# Antibody mutations at the surface of a 4-fold beta flower protein

The target is a 4-fold beta flower protein from Paraburkholderia. Its site combines a short turn between strands with a longer, tyrosine-rich loop.

Target sequence: MDRLWTCGGRSLGYRDGDDLWTHDGRHVGRFVGNEVFDRNGRYLGEMMGTSRLVTSQKKIGLVRDGFVPRASRPITTTRYDYSAYPMDDGFEDFPAPENIGG

Starting antibody Fv: VH: EVQLVQSGAEVKKPGASVKVSCKASGYTFTDYSIHWVRQAPGQGLEWIGGIFTKFNTRKYRQKFQGRVTMTADTSTSTVYMELSSLRSEDTAVYYCARGDMLGVSDNHPTGLDVWGQGTLVTVSS VL: DVQVTQSPSSLSASVGDRVTITCRSSQSLLESNRVNFLSWYLHKPGKAPQLLIYEVSNRASGVPDRFSGSGSGTDFTLTISSLQPEDFATYYCMQENDASLTFGQGTKVEIK

Predicted starting complex, target first:
């Protein structure tokens, strides 16, 4: 399991294989390569390095096949937050875990 | 082997500009930020700014805002620092150093773990 | 702006002495559950600075056990448990805040 933060520094959850899990145990995304999509197949964002997720504004609106969320998992230990990584124009922060539907 | 190799010493007149290069090797260039730190004679270490190589974004110490420009060329793994409107008090050794204090790739150590050899910039009339 | 103040500015010591250097930040990072990127560096004339301690208390690779770091909030300490001849140098703490870095003014450790 690989722990993940948003580009803005929020502790988010972890990647397990091709699945994105929040710390509170929700299956909120699926990775296709470095890109992650929500249960309805809508683009959420993409990997920035090995530990952060960011949203490319030009990719907002991309759609792939959706998925049925897996059963909830036990709550995991939250990690401390980081400082925000300075983002370039055309990028925005990945949604905070409380703002991801699912 | 992880290395940062800087360009050679420079002698400049007041009012001129200087551009110092820092070539990185031995690691994935976009996994670390590059920071510029100087030491004037008889002074301590002073952070000038950093370039966050993943997005080619920058932060500068406010005192240098408007006089410093940092750029990166990912294809050559090289960072540049240009300081303009030079004054005699800009005489210093200029270092580049890498760090991952923002946790982009969760690399350790997270401090400024590899430094360039330093570049002496002398500003004199 | 975050200010970082070291004390003392200089000290004289003999080989084998225990040396303690303090670093005080004008701003605490404990307000959020944030990582504290307080680090310590050694700098000798004619050489590049060398990382000793990162994230308050972790020794960098190859740094001898006699170096230790501690602290929290605004107050941080570098301790050299038994000073060696190669340890006569200037020491700096450095703090990250909002992607900006701030060095302390340095502490020169001199032979007595």
């Amino acid at each position: 399991m690989d722990r993940l933060w948003t580009c803005g520094g929020r502790s988010l959850g972890y990647r397990d294989g091709d699945d994105l899990w929040t710390h509170d145990g929700r299956h909120v995304g699926r990775f296709v390569g470095n890109e992650v999509f929500d249960r309805n197949g809508r683009y959420l964002g993409e990997m920035m390095g090995t530990s952060r997720l960011v949203t490319s504004q030009k990719k907002i609106g991309l759609v792939r096949d959706g998925f049925v969320p897996r059963a909830s998992r036990p709550i995991t230990t939250t990690r401390y937050d980081y400082s925000a990584y300075p983002m370039d124009d055309g990028f925005e922060d990945f949604p905070a875990p409380e703002n991801i539907g699912g | 082997e992880v290395q940062l190799v800087q360009s050679g010493a420079e002698v400049k007149k007041p009012g001129a500009s200087v551009k110092v290069s820092c070539k990185a090797s031995g690691y994935t260039f976009t996994d670390y930020s590059i920071h510029w730190v100087r030491q004037a004679p008889g002074q301590g270490l002073e952070w000038i700014g950093g370039i966050f190589t993943k997005f080619n974004t920058r932060k500068y110490r406010q005192k240098f805002q408007g006089r410093v420009t940092m750029t990166a060329d990912t294809s050559t793994s090289t960072v540049y620092m240009e300081l303009s409107s030079l004054r005699s008090e800009d005489t210093a050794v200029y270092y580049c150093a890498r760090g991952d204090m923002l946790g982009v790739s969760d690399n350790h150590p997270t401090g400024l773990d590899v430094w360039g050899q330093g570049t002496l910039v002398t500003v004199s009339s | 702006d975050v200010q970082v103040t070291q004390s003392p500015s200089s000290l004289s010591a003999s080989v084998g002495d225990r040396v303690t250097i303090t670093c005080r930040s004008s701003q605490s990072l404990l307000e959020s559950n944030r990582v504290n990127f307080l680090s310590w560096y050694l700098h000798k004339p004619g050489k590049a600075p060398q990382l000793l301690i990162y994230e308050v208390s972790n020794r960098a690779s190859g740094v001898p056990d006699r170096f230790s770091g501690s602290g929290s909030g605004t107050d941080f300490t570098l301790t050299i448990s038994s000073l060696q001849p190669e340890d006569f140098a200037t020491y700096y703490c450095m703090q990250e805040n909002d992607a900006s870095l701030t060095f302390g003014q340095g502490t020169k450790v001199e032979i007595k």

The structures and binding outcomes described here are all computed predictions, not measurements. Numbering runs sequentially along each chain, and antibody residues are labelled heavy or light.

Initially, CDR-H2 and CDR-H3 gather around target Met48 and Tyr85, while CDR-L1 follows target Tyr80 to Ser83.

## Design 1: heavy F55I

Heavy Phe55, in CDR-H2, rests against target Met48, Val54, Tyr85, Met87, Asp88 and Phe91. Isoleucine is predicted to weaken binding. Its placement is uncertain, but a shorter, β-branched side chain may span this largely hydrophobic patch poorly.

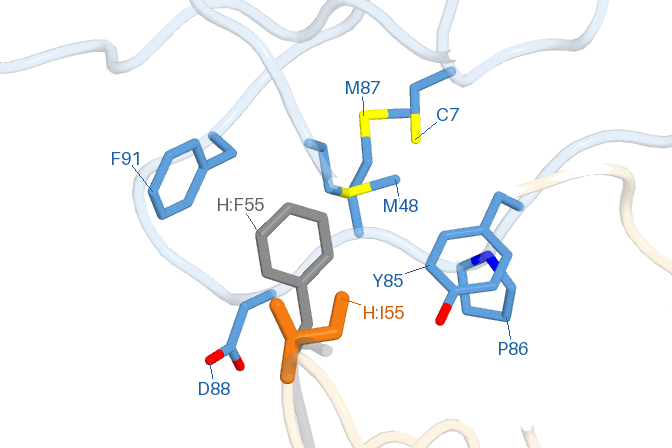
Heavy F55I, with the old side chain gray, the new one orange, and target residues including Met48 and Phe91 blue. Throughout, dashed lines are the polar contacts of just the one model drawn; the description keeps to bonds found in a majority of the models.

## Design 2: heavy L102M

In CDR-H3, heavy Leu102 touches target Tyr85 and makes a backbone hydrogen bond to target Arg52. Predicted binding is weaker with methionine. No reliable geometry emerges; perhaps leucine's compact branch fits the ring better.

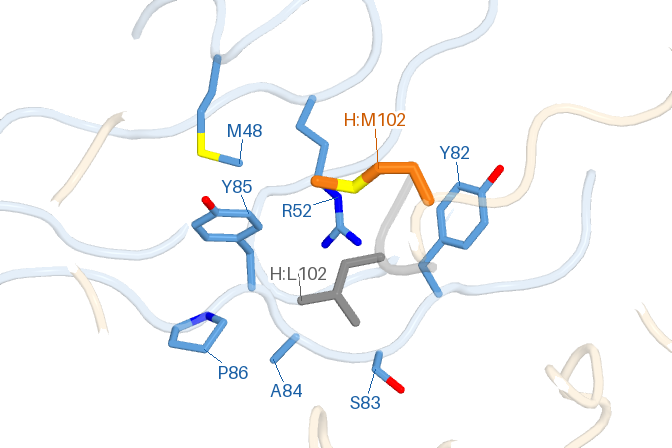
Heavy L102M, overlaid on the baseline pose, near target Arg52 and Tyr85.

## Design 3: heavy K59W, L102E, G103Y and V104T

Heavy Lys59 touches target Pro86, and heavy Leu102 and Val104 meet target Tyr85. The backbone of heavy Leu102, Gly103 and Val104 bonds along target Thr50 to Arg52. Together, the mutations weaken predicted binding and leave the contacts unclear. Added polarity beside the tyrosine may contribute, though no mutation is isolated.

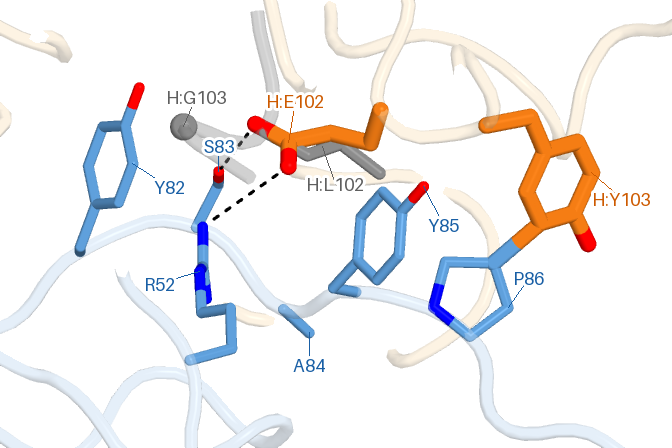
Heavy L102E and G103Y near target Arg52, Tyr82 and Tyr85.

## Design 4: heavy K54I

Heavy Lys54, in CDR-H2, lies against target Met48 and Tyr85, with a backbone hydrogen bond to the latter. Isoleucine is predicted to strengthen binding, and this becomes the baseline. The same contacts persist, so they do not explain the gain; an uncharged side chain may simply be easier to bury.

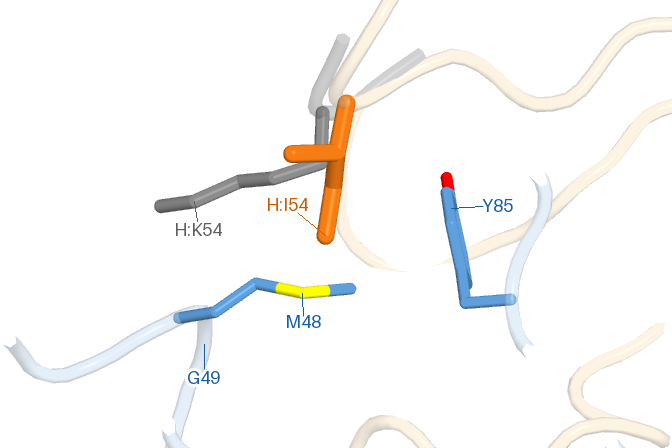
Heavy K54I beside target Met48, Gly49 and Tyr85.

## Design 5: heavy S105E

In this baseline, heavy Ser105 of CDR-H3 only grazes target Thr50 and Ser51. Glutamate makes predicted binding much weaker. Its position is unresolved, but a longer, charged side chain could crowd the turn.

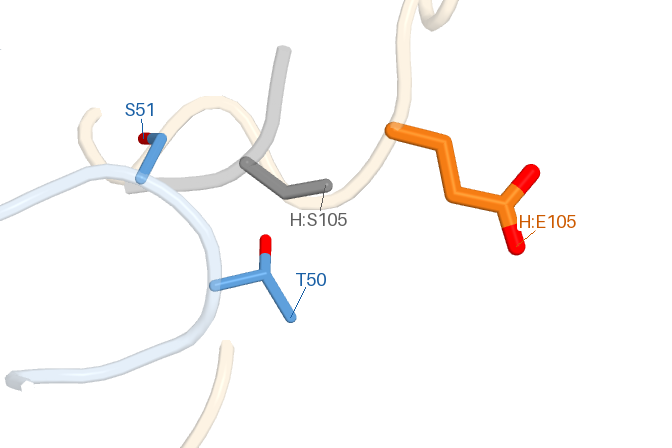
Heavy S105E, overlaid on the baseline pose, by target Thr50 and Ser51.

## Design 6: heavy F55L, L102D and S105I, light N33D

Heavy Phe55 covers the hydrophobic patch, heavy Leu102 meets target Tyr85, and heavy Ser105 skims the turn. Light Asn33 pairs backbone to backbone with target Asp81. Predicted binding is far weaker, with no dependable pose. Aspartates beside an aromatic ring and an acidic residue are plausible liabilities, but their effects cannot be separated from the rest.

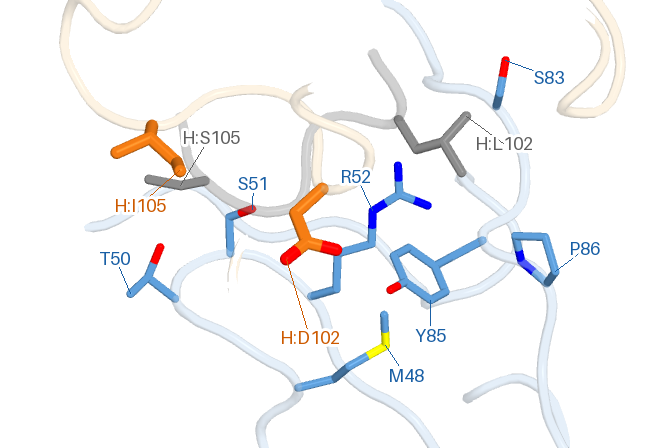
Heavy L102D and S105I, overlaid on the baseline pose, near target Thr50, Ser51 and Tyr85.

## Design 7: light R34G

Light Arg34, in CDR-L1, makes only glancing contact with target Tyr80 through Ser83. Glycine is predicted to weaken binding greatly, and the complex is poorly defined. Such faint contacts hardly explain the loss; arginine may help hold its loop in shape.

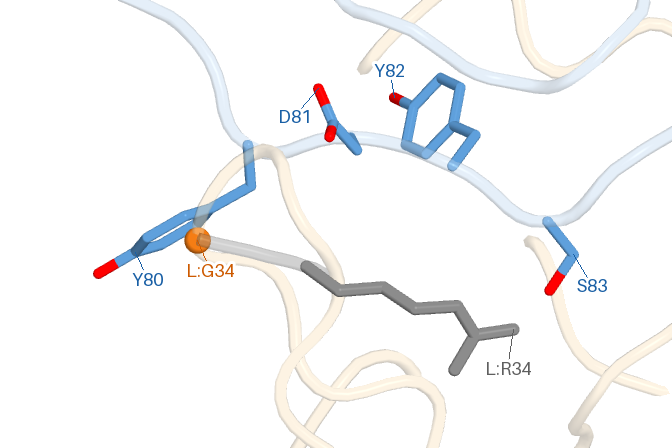
Light R34G, overlaid on the baseline pose, along target Tyr80 to Ser83.

## Design 8: heavy F55M

Heavy Phe55 still occupies the patch around target Met48 and Phe91. With methionine, predicted binding is stronger, and the mutation joins heavy K54I in the baseline. It keeps every partner except target Val54, while heavy Thr57 gains contact with target Met87. A flexible, unbranched chain probably settles here better than a rigid ring or branched isoleucine.

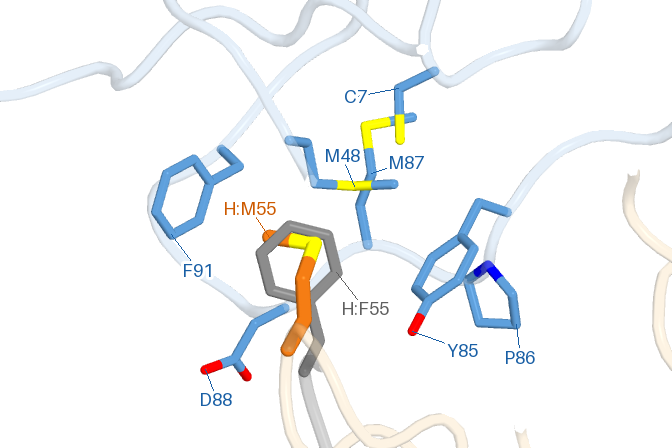
Heavy F55M among target Met48, Tyr85, Met87 and Phe91.

## Design 9: heavy L102M and V104A, light N33I and E96S

Heavy Leu102 and Val104 touch target Tyr85 and bond to the turn. Light Asn33 contacts target Tyr80 and Asp81, and light Glu96 hydrogen-bonds to target Ser83. The combination sharply weakens predicted binding. The new arrangement is uncertain, though shorter side chains could sacrifice packing and a hydrogen bond. Heavy L102M was also unfavorable alone.

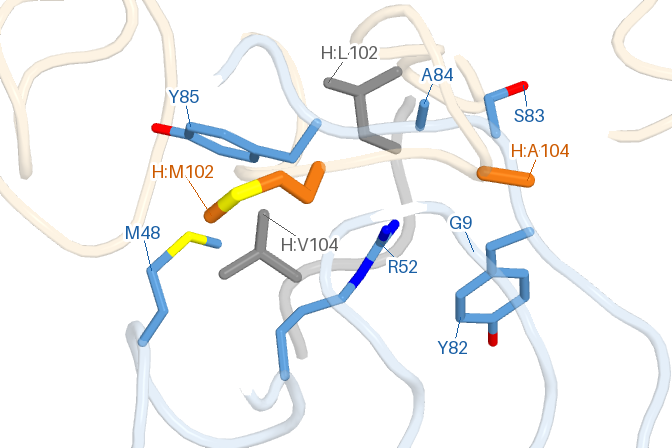
Heavy L102M and V104A, overlaid on the baseline pose, near target Met48, Arg52 and Tyr85.

## Design 10: heavy F52W

Heavy Phe52, in CDR-H2, sits against target Tyr85 and Pro86, with a backbone hydrogen bond to the tyrosine. Predicted binding is much weaker with tryptophan. The larger ring cannot be placed reliably and may exceed the available space.

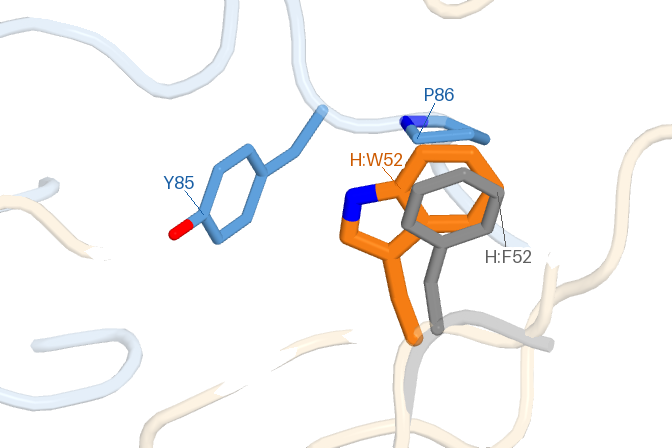
Heavy F52W beside target Tyr85 and Pro86.

## Design 11: light L29F

Light Leu29, in CDR-L1, has no persistent target contact. Phenylalanine leaves predicted binding essentially unchanged, so the baseline stands. It too fails to engage the target, which probably explains the tolerance, although heavy Met55 picks up target Val54.

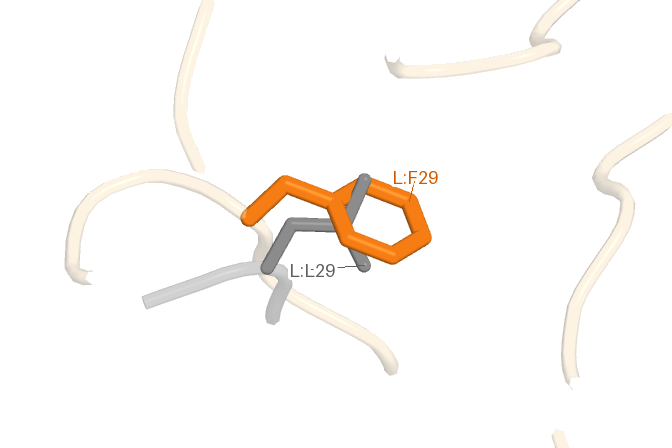
Light L29F, with no target residue close enough to draw.

## Design 12: heavy T53L, I54K and G99L, light A99G

Heavy Thr53 and Ile54 make backbone hydrogen bonds to target Tyr85, and the isoleucine also touches that ring and target Met48. Heavy Gly99 has no lasting target contact, while light Ala99 meets target Pro86. This set is predicted to strengthen binding and becomes the baseline.

Both hydrogen bonds survive, though heavy Phe52 loses its own. The restored heavy Lys54 touches target Gly49 and Tyr85, heavy Leu99 has no steady partner on the target, and light Gly99 brushes target Ala84. Elsewhere, heavy Met101 gains packing against target Tyr85, heavy Leu102 a backbone bond to target Ser51, and light Arg34 contact with target Asp81. This suggests the loops resettle, but no single mutation can take the credit.

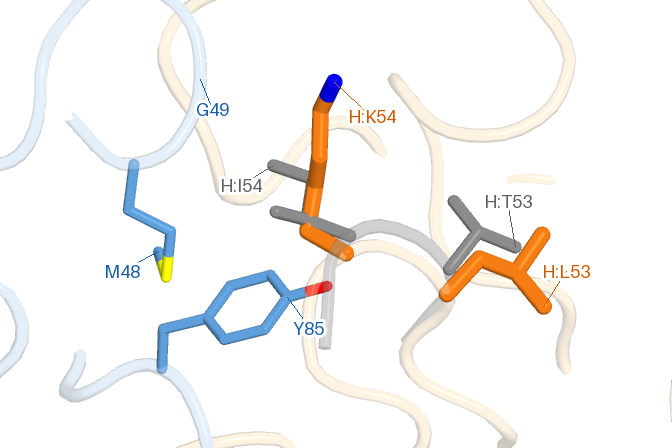
Heavy I54K and T53L near target Met48, Gly49 and Tyr85.

## Design 13: light R34I

Light Arg34 now leans on target Asp81 and hydrogen-bonds to target Ser83. Isoleucine weakens predicted binding substantially. It only skims target Tyr80 to Tyr82, and the hydrogen bond disappears. Taken with the glycine result, this suggests a need for arginine's reach and polar, positively charged tip.

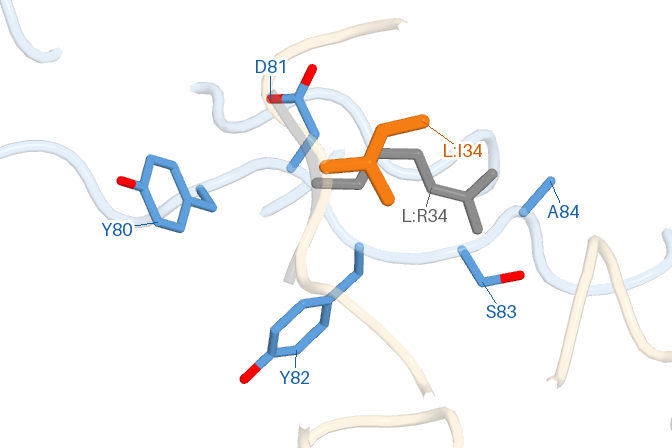
Light R34I alongside target Tyr80 to Ala84.

## Design 14: heavy K54F

Heavy Lys54 contacts target Gly49 and Tyr85. Predicted binding is about the same with phenylalanine, so lysine stays. The ring meets target Met48, the backbone bond holds, and heavy Met55 reaches target Val54. However, heavy Leu53 loses its bond to target Tyr85, and heavy Met55 and Thr57 leave target Met87. Gains and losses may cancel.

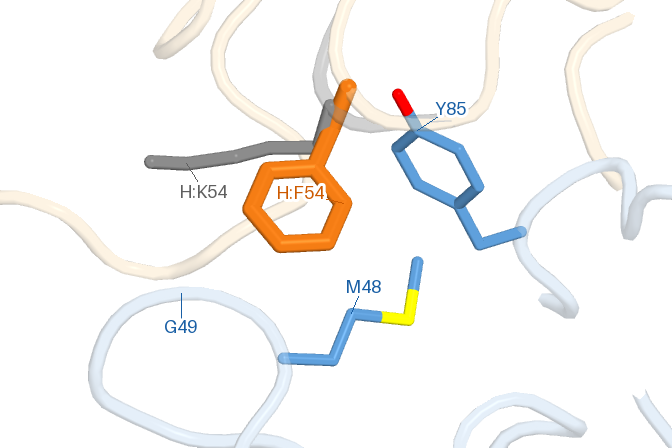
Heavy K54F beside target Met48, Gly49 and Tyr85.

## Design 15: heavy F52I

Heavy Phe52 still lies against target Tyr85 and Pro86. Isoleucine gives far weaker predicted binding and no trustworthy pose. Since tryptophan also fares badly, the site seems to need a flat ring of phenylalanine's size.

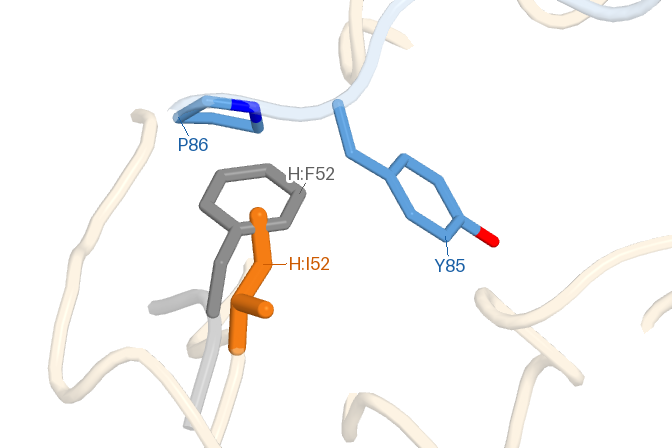
Heavy F52I next to target Tyr85 and Pro86.

## Design 16: light E96D

Light Glu96, in CDR-L3, hydrogen-bonds to target Ser83. Aspartate is predicted to weaken binding. It scarcely reaches the serine, suggesting that the same charge on a shorter side chain is insufficient.

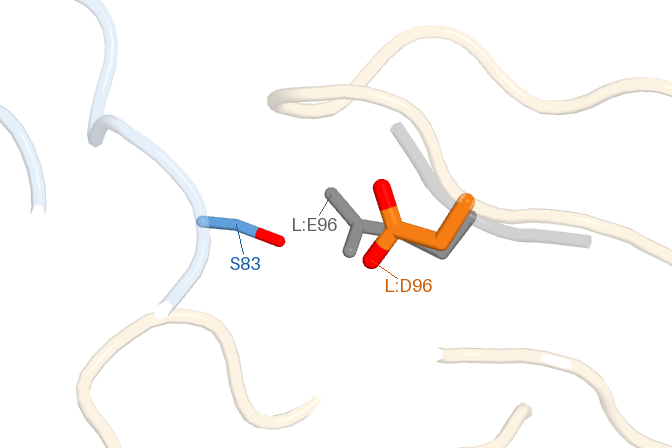
Light E96D near target Ser83.

## The final design and what the target favors

Design 12 is the best overall, with much stronger predicted binding than the start. It carries heavy T53L, F55M and G99L, plus light A99G.

Final sequence: VH: EVQLVQSGAEVKKPGASVKVSCKASGYTFTDYSIHWVRQAPGQGLEWIGGIFLKMNTRKYRQKFQGRVTMTADTSTSTVYMELSSLRSEDTAVYYCARLDMLGVSDNHPTGLDVWGQGTLVTVSS VL: DVQVTQSPSSLSASVGDRVTITCRSSQSLLESNRVNFLSWYLHKPGKAPQLLIYEVSNRASGVPDRFSGSGSGTDFTLTISSLQPEDFATYYCMQENDGSLTFGQGTKVEIK

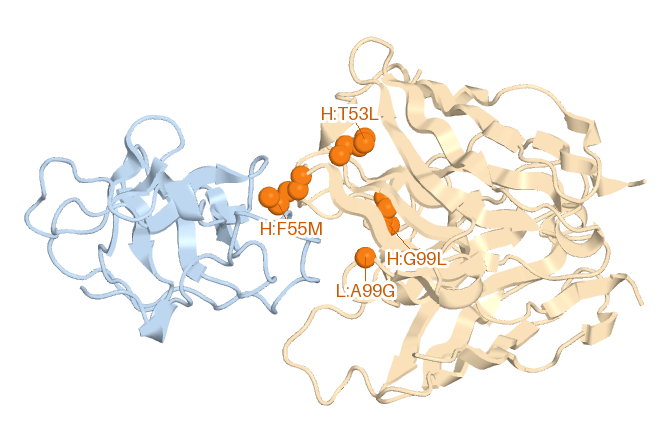
The final complex, with the target pale blue, the antibody pale orange, and side chains that differ from the start as orange spheres.

The predictions favor closely fitted hydrophobic side chains around target Tyr85, Pro86 and Met48: phenylalanine at heavy 52, flexible methionine at heavy 55 and leucine at heavy 102. Heavy 54 is more permissive, keeping its backbone hydrogen bond with lysine, isoleucine or phenylalanine. Heavy Leu53, heavy Leu99 and light Gly99 are supported only as a group, alongside heavy Lys54.

Around target Asp81 and Ser83, they favor long polar side chains, namely light Arg34 and Glu96. The final model also has backbone pairing from light Asn33 and Val35 to target Asp81, and a salt bridge from heavy Asp106 to target Arg79. The predictions argue against resizing heavy Phe52, putting isoleucine at heavy 55, methionine at heavy 102 or glutamate at heavy 105, and shortening light Arg34 or Glu96.